# A nanobody against Cas2, side chain by side chain

The target, CRISPR-associated endonuclease Cas2 from Actinomycetes: MTRNDSRRYLIAYDIPDDRRRARISKALGSYGERMQFSVFLLDLNPVALVSLTDELEDLMDSAEDALLICDLGASHDANQRSITSLGRQAELPKPQSFVI

The starting nanobody: QVQLVESGGGLVQAGGSLRLSCAASGRTLSILLVGWFRQAPGKEREIVGAIYIPGGVTYYADSVRGRVTISRDYAQNTVYLQMNSLKPEDTAVYYCAARKLSKSRDKYSPEAFSYWGQGTQVTVSS

This is the structural model for those sequences.
Amino acid sequence: MTRNDSRRYLIAYDIPDDRRRARISKALGSYGERMQFSVFLLDLNPVALVSLTDELEDLMDSAEDALLICDLGASHDANQRSITSLGRQAELPKPQSFVI
Amino acid sequence: QVQLVESGGGLVQAGGSLRLSCAASGRTLSILLVGWFRQAPGKEREIVGAIYIPGGVTYYADSVRGRVTISRDYAQNTVYLQMNSLKPEDTAVYYCAARKLSKSRDKYSPEAFSYWGQGTQVTVSS
Repeated sequence: MTRNDSRRYLIAYDIPDDRRRARISKALGSYGERMQFSVFLLDLNPVALVSLTDELEDLMDSAEDALLICDLGASHDANQRSITSLGRQAELPKPQSFVI
Repeated sequence: QVQLVESGGGLVQAGGSLRLSCAASGRTLSILLVGWFRQAPGKEREIVGAIYIPGGVTYYADSVRGRVTISRDYAQNTVYLQMNSLKPEDTAVYYCAARKLSKSRDKYSPEAFSYWGQGTQVTVSS
């Protein structure tokens, strides 16, 4: 159920304030993996995505902060169809298994 | 700047169905939540339901639960309100509204929404 309806999201942000940036990065890290300084990949079902967006709303300053949420498709397909990595490559996360 | 245009309102008999559309244009990437509201004569504007744009999770008010469905056409930037088993009590002007990031404690209240359509009349006759 949870893994079968899971989708992969890329979240990228530009947050000037150091404290807000640290809090937002910590929130994102609870849900997914950092790929670059301000870029995360997350595997979320729809309810988890709403919970995350509620958290982000509480943390962000709507005037100063920017954040993009990109839906990359079903988690089991996303790396092969949506993501190309050039240069210093991070291994893209496998869709999260039931354990770990 | 986001512009919303509702369509699909009209006269329908009790027990019937109607599908409302909300077409969004402008800077729509910042939209987090789209809500459908209605206002009957002499009453305050009330939420019917809403859809989170990321992920598509829906919320429905108790007064319409089980009779309405909200869906989205991502390709056309359009959100739909399908209403079934309509009752005369559903007669109202229906508004589409959109919200960006909001610090409001009540994220489904009209005050949390920044962009509003002009409304479309739905009249349910007995």

The site centers on a helical stretch of Cas2. One end is hydrophobic (Pro46, Leu49, Val50, Leu52) and lies near the strand residues Tyr9, Leu44 and Ile69. Beyond Thr53 it turns acidic (Asp54, Glu57, Asp58), then runs into a loop bearing Met60 and Ser62. The nanobody's CDR2 loop faces the hydrophobic end, CDR3 the acidic end, and CDR1 the middle.

Every structure and binding outcome here comes from computation, and none from measurement. Numbering is sequential along each chain, with no antibody scheme. Each mutant is built on and compared with the current lead, initially the starting nanobody.

## CDR3 and the acidic patch

The first mutant is Lys107→Ser. This CDR3 lysine forms salt bridges with Asp54, Glu57 and Asp58 of Cas2. The modeled complex suggests that the replacement loosens binding, so it is dropped. No reliable pose emerges, but a short, neutral serine presumably cannot stand in for a long cation among three carboxylates.

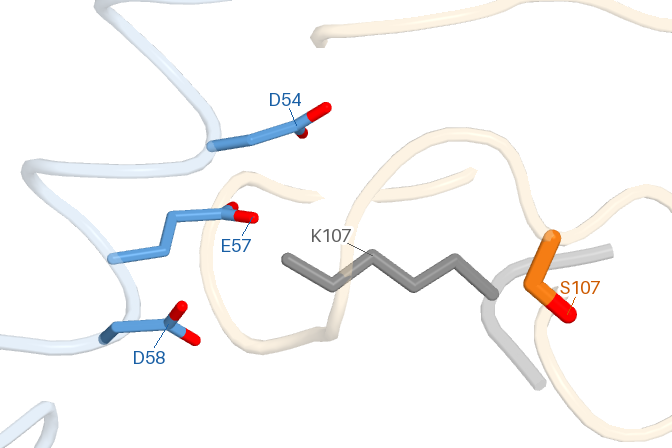
Lys107→Ser near Asp54, Glu57 and Asp58, with the old side chain gray, the new one orange and target residues blue. The close-ups each come from a single predicted structure, whose polar contacts are dashed; the description keeps to bonds found in a majority of the models.

Leu101→Phe/Ser102→Asn alters a leucine that rests against the target's Glu57, Met60 and Ser62, and a serine with a backbone hydrogen bond to Glu57. This mutant is expected to bind about as well as the current lead, which stays. Its pose is too uncertain to show how the larger side chains fit.

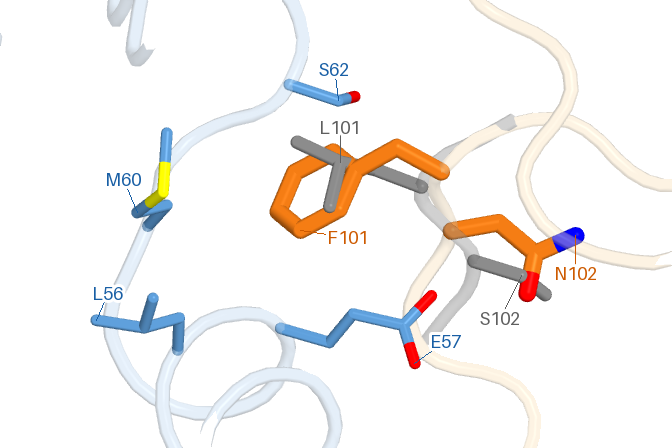
Leu101→Phe/Ser102→Asn beside the target's Glu57, Met60 and Ser62.

Arg99→Lys exchanges the cation in a salt bridge with the target's Glu57. With lysine, Cas2 is predicted to be held equally tightly, and arginine stays. The bridge survives, suggesting that either positive group can serve.

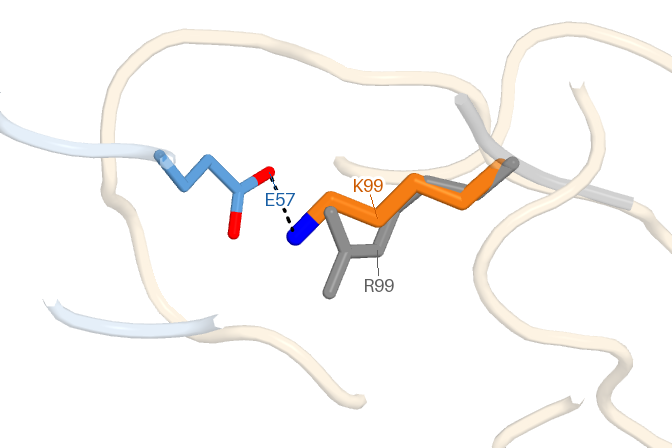
Arg99→Lys with the target's Glu57.

Lys100→Val replaces a residue that only grazes the target's Glu57. The predicted effect on binding is an improvement, and the mutant becomes the current lead. Valine is just as peripheral, so contacts offer no explanation; a β-branched residue might steady the loop.

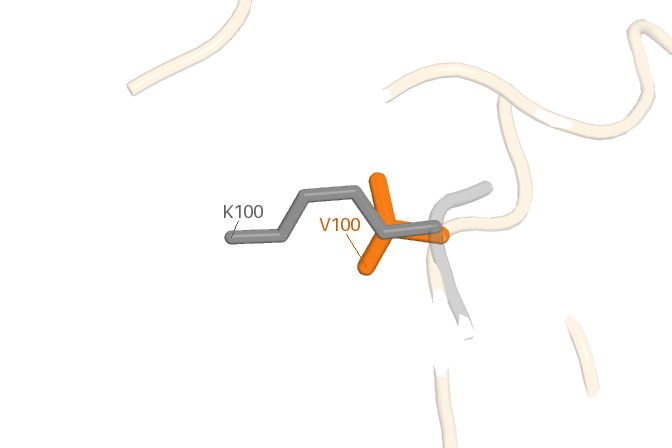
Lys100→Val, with no target residue close enough to draw.

## CDR2 and the hydrophobic patch

Val57→Tyr enlarges a CDR2 side chain lying against Pro46, Val47 and Val50 of Cas2. The modeled complex suggests that this tightens binding, and tyrosine is carried forward. It meets the same three residues, probably covering more of their nonpolar surface with its ring.

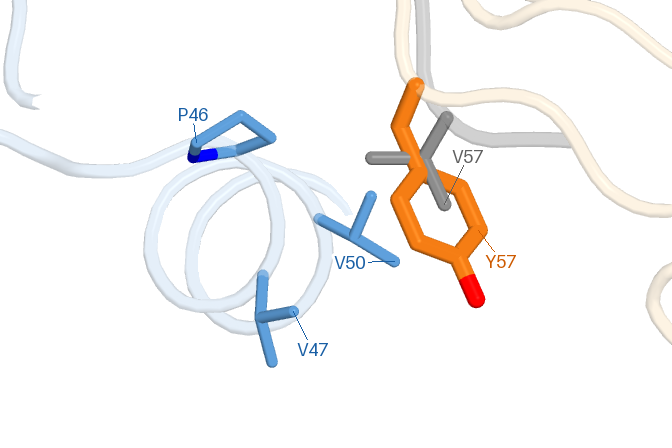
Val57→Tyr against the target's Pro46, Val47 and Val50.

In Pro54→Trp/Ser104→Ile, the proline touches the target's Leu49 and Ile69, while the CDR3 serine has no lasting contact. The mutant is predicted to bind more avidly than the current lead and takes its place. Trp54 reaches the target's Tyr9, Leu44, Leu49, Leu52, Thr53 and Ile69, and hydrogen-bonds to Thr53. Nearby, the binder's Tyr52 gains the target's Leu49 and Thr53, and its Tyr57 loses Val47. Ile104 still has no steady partner. An indole filling the space between helix and strands is the plausible cause, although this pair cannot separate the two replacements.

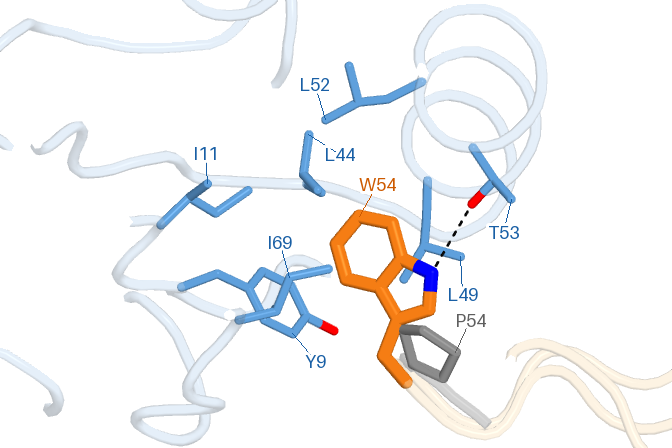
Pro54→Trp among the target's Tyr9, Leu44, Leu49, Leu52, Thr53 and Ile69.

Gly55→Leu adds a side chain next door, where glycine just brushes the target's Tyr9 and Leu49. Were it adopted, Cas2 would be expected to be held far more weakly, so glycine stays. The mutant has no dependable pose. There may be little room here, or the loop may need backbone angles that glycine adopts most easily.

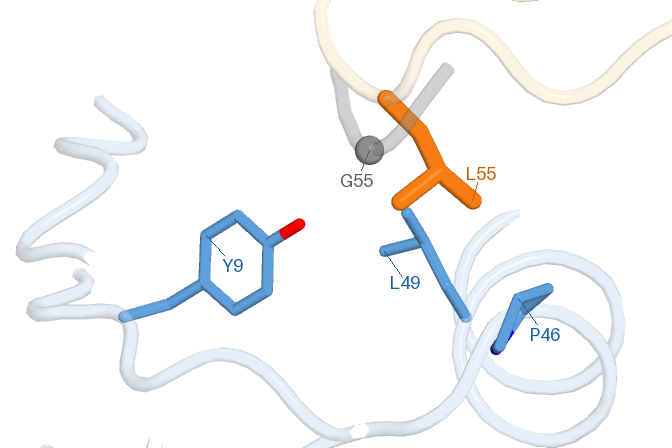
Gly55→Leu near the target's Tyr9, Pro46 and Leu49.

## CDR3 at the end of the helix

Leu101→Ile/Ser102→Gly revisits the leucine lying on the target's Glu57, Met60 and Ser62 and the serine hydrogen-bonded through backbone to Glu57. The computed effect is a reduction in binding, and the pair is set aside. All those contacts persist, leaving the loss unexplained. Isoleucine's shape or glycine's flexibility could be responsible.

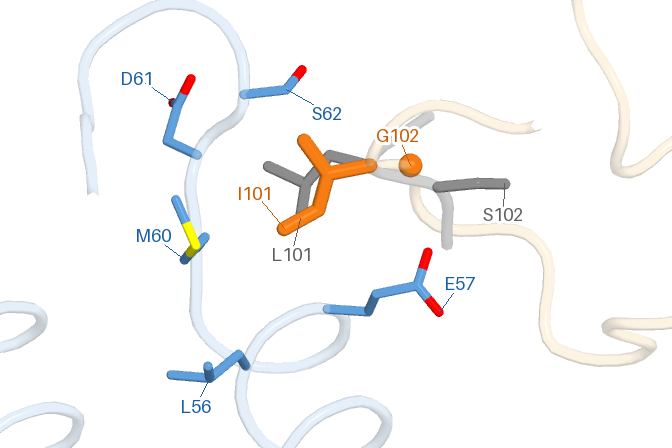
Leu101→Ile/Ser102→Gly beside the target's Glu57, Met60 and Ser62.

Lys103→Arg/Lys107→Asn changes two lysines. Lys103 hydrogen-bonds to the backbone of the target's Glu57, Asp58 and Met60, and Lys107 now bridges only to Asp54. The modeled outcome is much looser binding, and both lysines stay. No trustworthy pose is found. Losing the charge at 107 echoes the serine mutant, but arginine at 103 may share the blame.

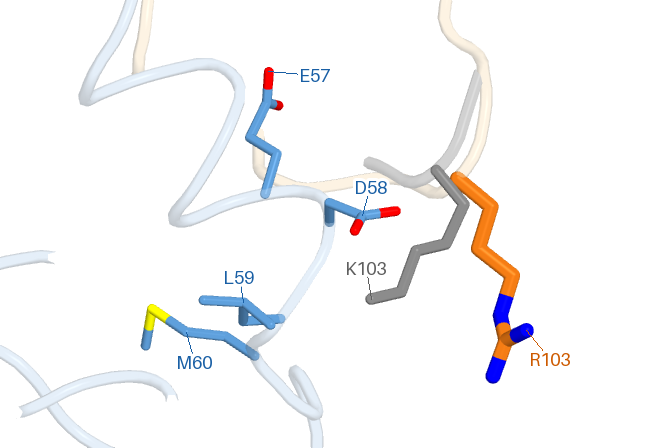
Lys103→Arg, overlaid on the earlier design's pose, with the target's Glu57, Asp58, Leu59 and Met60.

## CDR2 and CDR1 around the target's Thr53

Trp54→Ile/Gly55→Met replaces the tryptophan wedged between the target's helix and strands, along with the glycine skimming Tyr9 and Leu49. This mutant is expected to bind far less avidly and is discarded. Ile54 keeps only the target's Tyr9, Leu49 and Ile69, with no hydrogen bond, and the binder's Tyr52 loses Leu49 and Thr53. Met55 touches the target's Arg7, Tyr9, Asn45, Pro46 and Leu49, which apparently does not compensate. Either replacement could be costly.

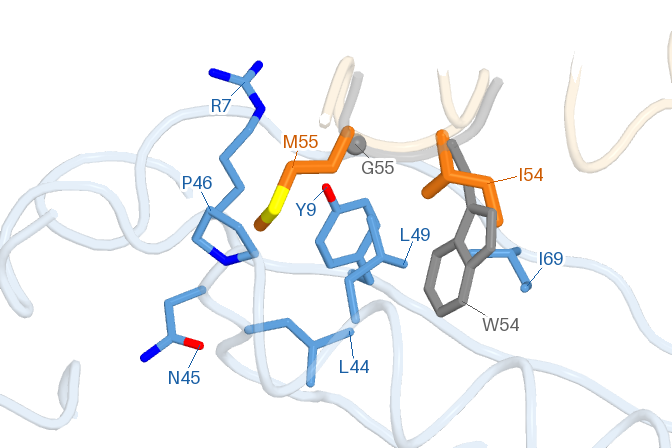
Trp54→Ile/Gly55→Met with the target's Arg7, Tyr9, Leu44, Pro46, Leu49 and Ile69.

Leu32→Arg puts a charge in CDR1, where leucine lies against the target's Thr53 and Glu57. With arginine, Cas2 is predicted to be held much more weakly, so leucine stays. Arg32 does form salt bridges with the target's Asp54 and Glu57, and hydrogen bonds to Thr53 and the Val50 backbone. However, the binder's Tyr52 loses Leu49 and Thr53, and its Trp54 loses Tyr9. The new polar bonds seem to come at the expense of CDR2 packing.

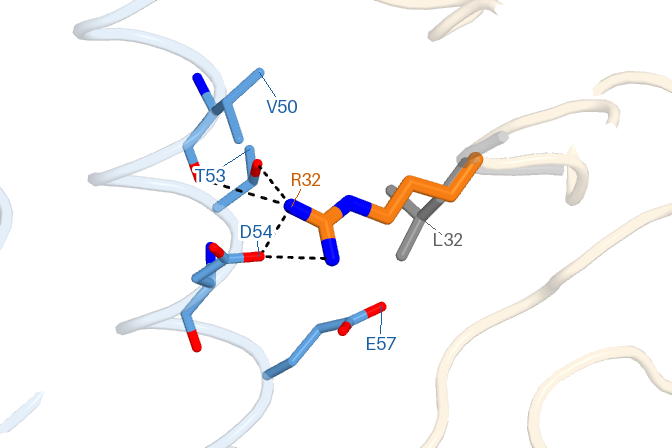
Leu32→Arg with the target's Val50, Thr53, Asp54 and Glu57.

Leu32→Met tries a nonpolar replacement for the same contact with Thr53 and Glu57. The predicted effect is a reduction in binding, and the lead is unchanged. Methionine touches only the target's Glu57. Leucine's compact, branched shape may fit better than either longer chain.

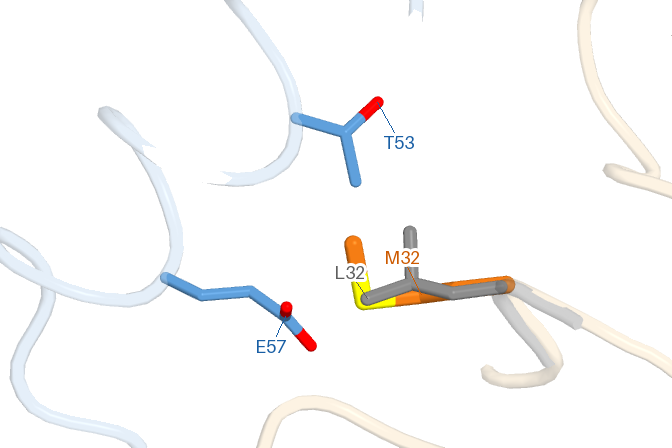
Leu32→Met near the target's Thr53 and Glu57.

Gly55→Asp places an acid where glycine lightly meets the target's Tyr9 and Leu49. The prediction is that this greatly loosens binding, and it is not kept. The pose cannot be resolved with confidence. Since leucine and the methionine-containing pair also fare badly, having any side chain here seems a likelier problem than charge alone.

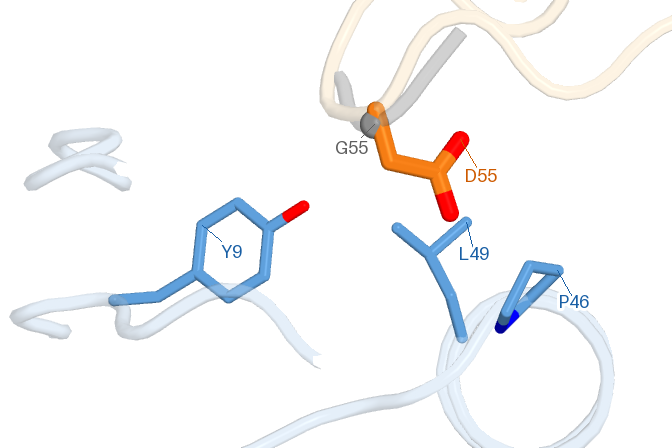
Gly55→Asp, overlaid on the earlier design's pose, near the target's Tyr9, Pro46 and Leu49.

Leu29→Ser/Leu33→Ile changes two CDR1 residues with no stable contact with Cas2. The mutant is predicted to bind more avidly, and it becomes the current lead. Neither new residue gains a steady contact, so the benefit is presumably indirect, perhaps through loop shape, and cannot be assigned to either one.

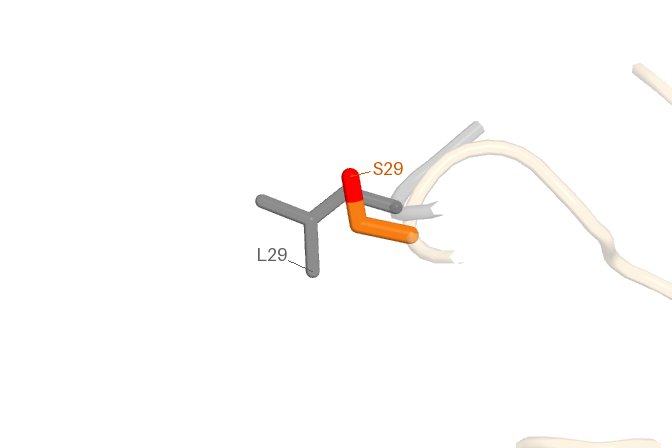
Leu29→Ser, with no target residue near enough to draw.

Trp54→Tyr substitutes a smaller aromatic for the ring that contacts the target's Tyr9, Leu44, Leu49, Leu52, Thr53 and Ile69. Were tyrosine adopted, the predicted hold on Cas2 would be far weaker, so tryptophan remains. Tyr54 retains only Leu49 and lacks the hydrogen bond to Thr53. The binder's Tyr52 also loses Leu49, while its Leu32 picks up Thr53. This single replacement isolates tryptophan's value: aromatic character alone seems insufficient without the indole's size and shape.

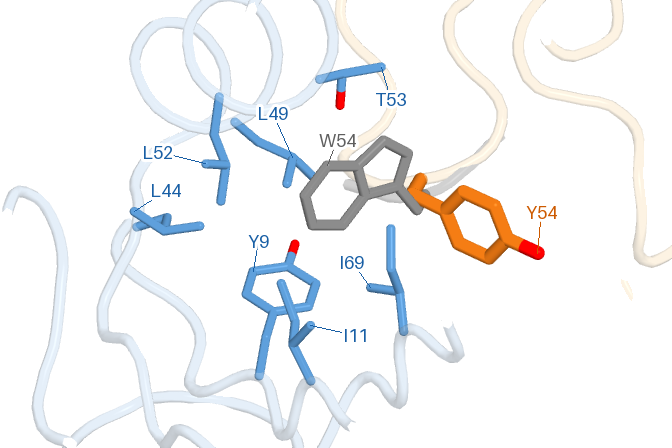
Trp54→Tyr among the target's Tyr9, Leu44, Leu49, Leu52, Thr53 and Ile69.

## Contacts along the helix

Tyr57→Thr/Arg99→Lys alters the tyrosine that now rests on the target's Val50 and the arginine paired with Glu57. The computed effect on binding is a reduction, and neither replacement is kept. Both contacts survive. Because Arg99→Lys alone was neutral in an earlier lead, suspicion falls on threonine, which, like the original valine, offers less surface than tyrosine.

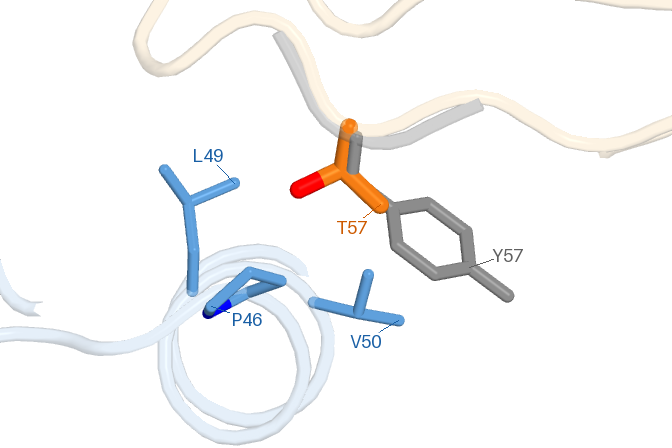
Tyr57→Thr beside the target's Pro46, Leu49 and Val50.

Lys103→Thr shortens the side chain that hydrogen-bonds to the backbone of the target's Glu57, Asp58 and Met60. The modeled complex points to looser binding, so lysine stays. Threonine makes only glancing contact with Glu57. Helix ends expose carbonyl oxygens that suit a lysine amine, and threonine is probably too short to reach them.

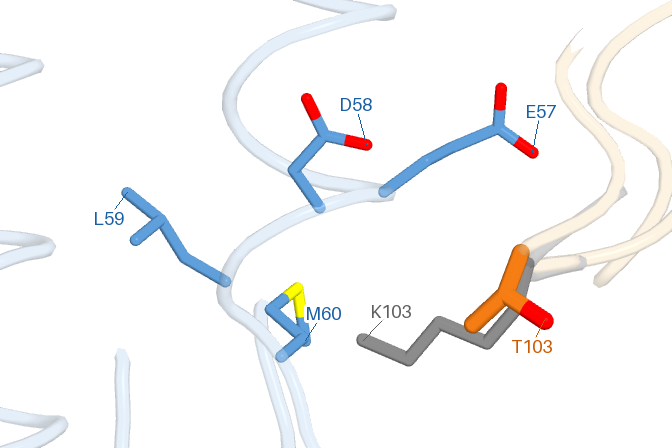
Lys103→Thr with the target's Glu57, Asp58, Leu59 and Met60.

Tyr52→Arg/Arg99→Asn replaces a ring lying across the target's Leu49, Val50 and Thr53, and the cation paired with Glu57. This mutant is expected to bind much less avidly and is rejected. It yields no reliable pose. Putting charge on a largely nonpolar surface and removing a salt bridge could each contribute.

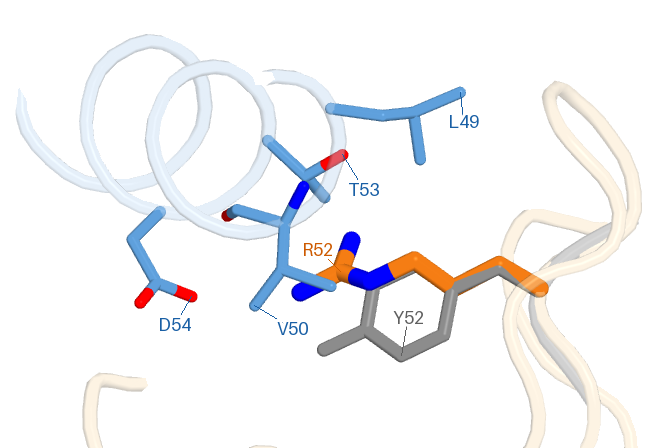
Tyr52→Arg, overlaid on the earlier design's pose, with the target's Leu49, Val50, Thr53 and Asp54.

## The complex as a whole

The best design carries Leu29→Ser/Leu33→Ile/Pro54→Trp/Val57→Tyr/Lys100→Val/Ser104→Ile. It is predicted to bind far better than the starting nanobody, with a confidently modeled interface.

Its sequence: QVQLVESGGGLVQAGGSLRLSCAASGRTSSILIVGWFRQAPGKEREIVGAIYIWGGYTYYADSVRGRVTISRDYAQNTVYLQMNSLKPEDTAVYYCAARVLSKIRDKYSPEAFSYWGQGTQVTVSS

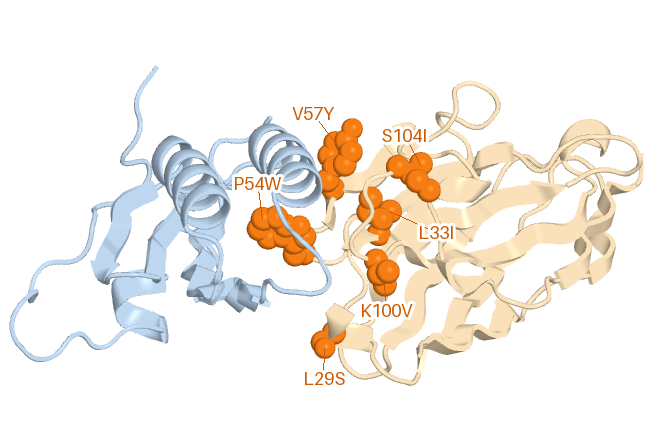
The final complex, with Cas2 pale blue, the nanobody pale orange and side chains that differ from the start as orange spheres.

At the hydrophobic end of the site, the predictions favor large aromatics on CDR2. The binder's Trp54 fills the space between the target's helix and strands, its Tyr52 lies across Leu49, Val50 and Thr53, and its Tyr57 covers Val50. Position 55 is best left as glycine, and leucine is preferred at 32.

At the acidic end, they favor long cations on CDR3: arginine or lysine at 99 for the target's Glu57, Lys107 for Asp54, and Lys103 for the backbone at the helix end. The binder's Arg105 also bridges to Asp58 in the final model, and its Leu101 and Ser102 complete the contact around Glu57, though none of these three is tested alone.

The predictions argue against shrinking Trp54 or Tyr57, adding a side chain at 55, replacing the contacting lysines with short neutral residues, or gaining salt bridges at the cost of CDR2 packing.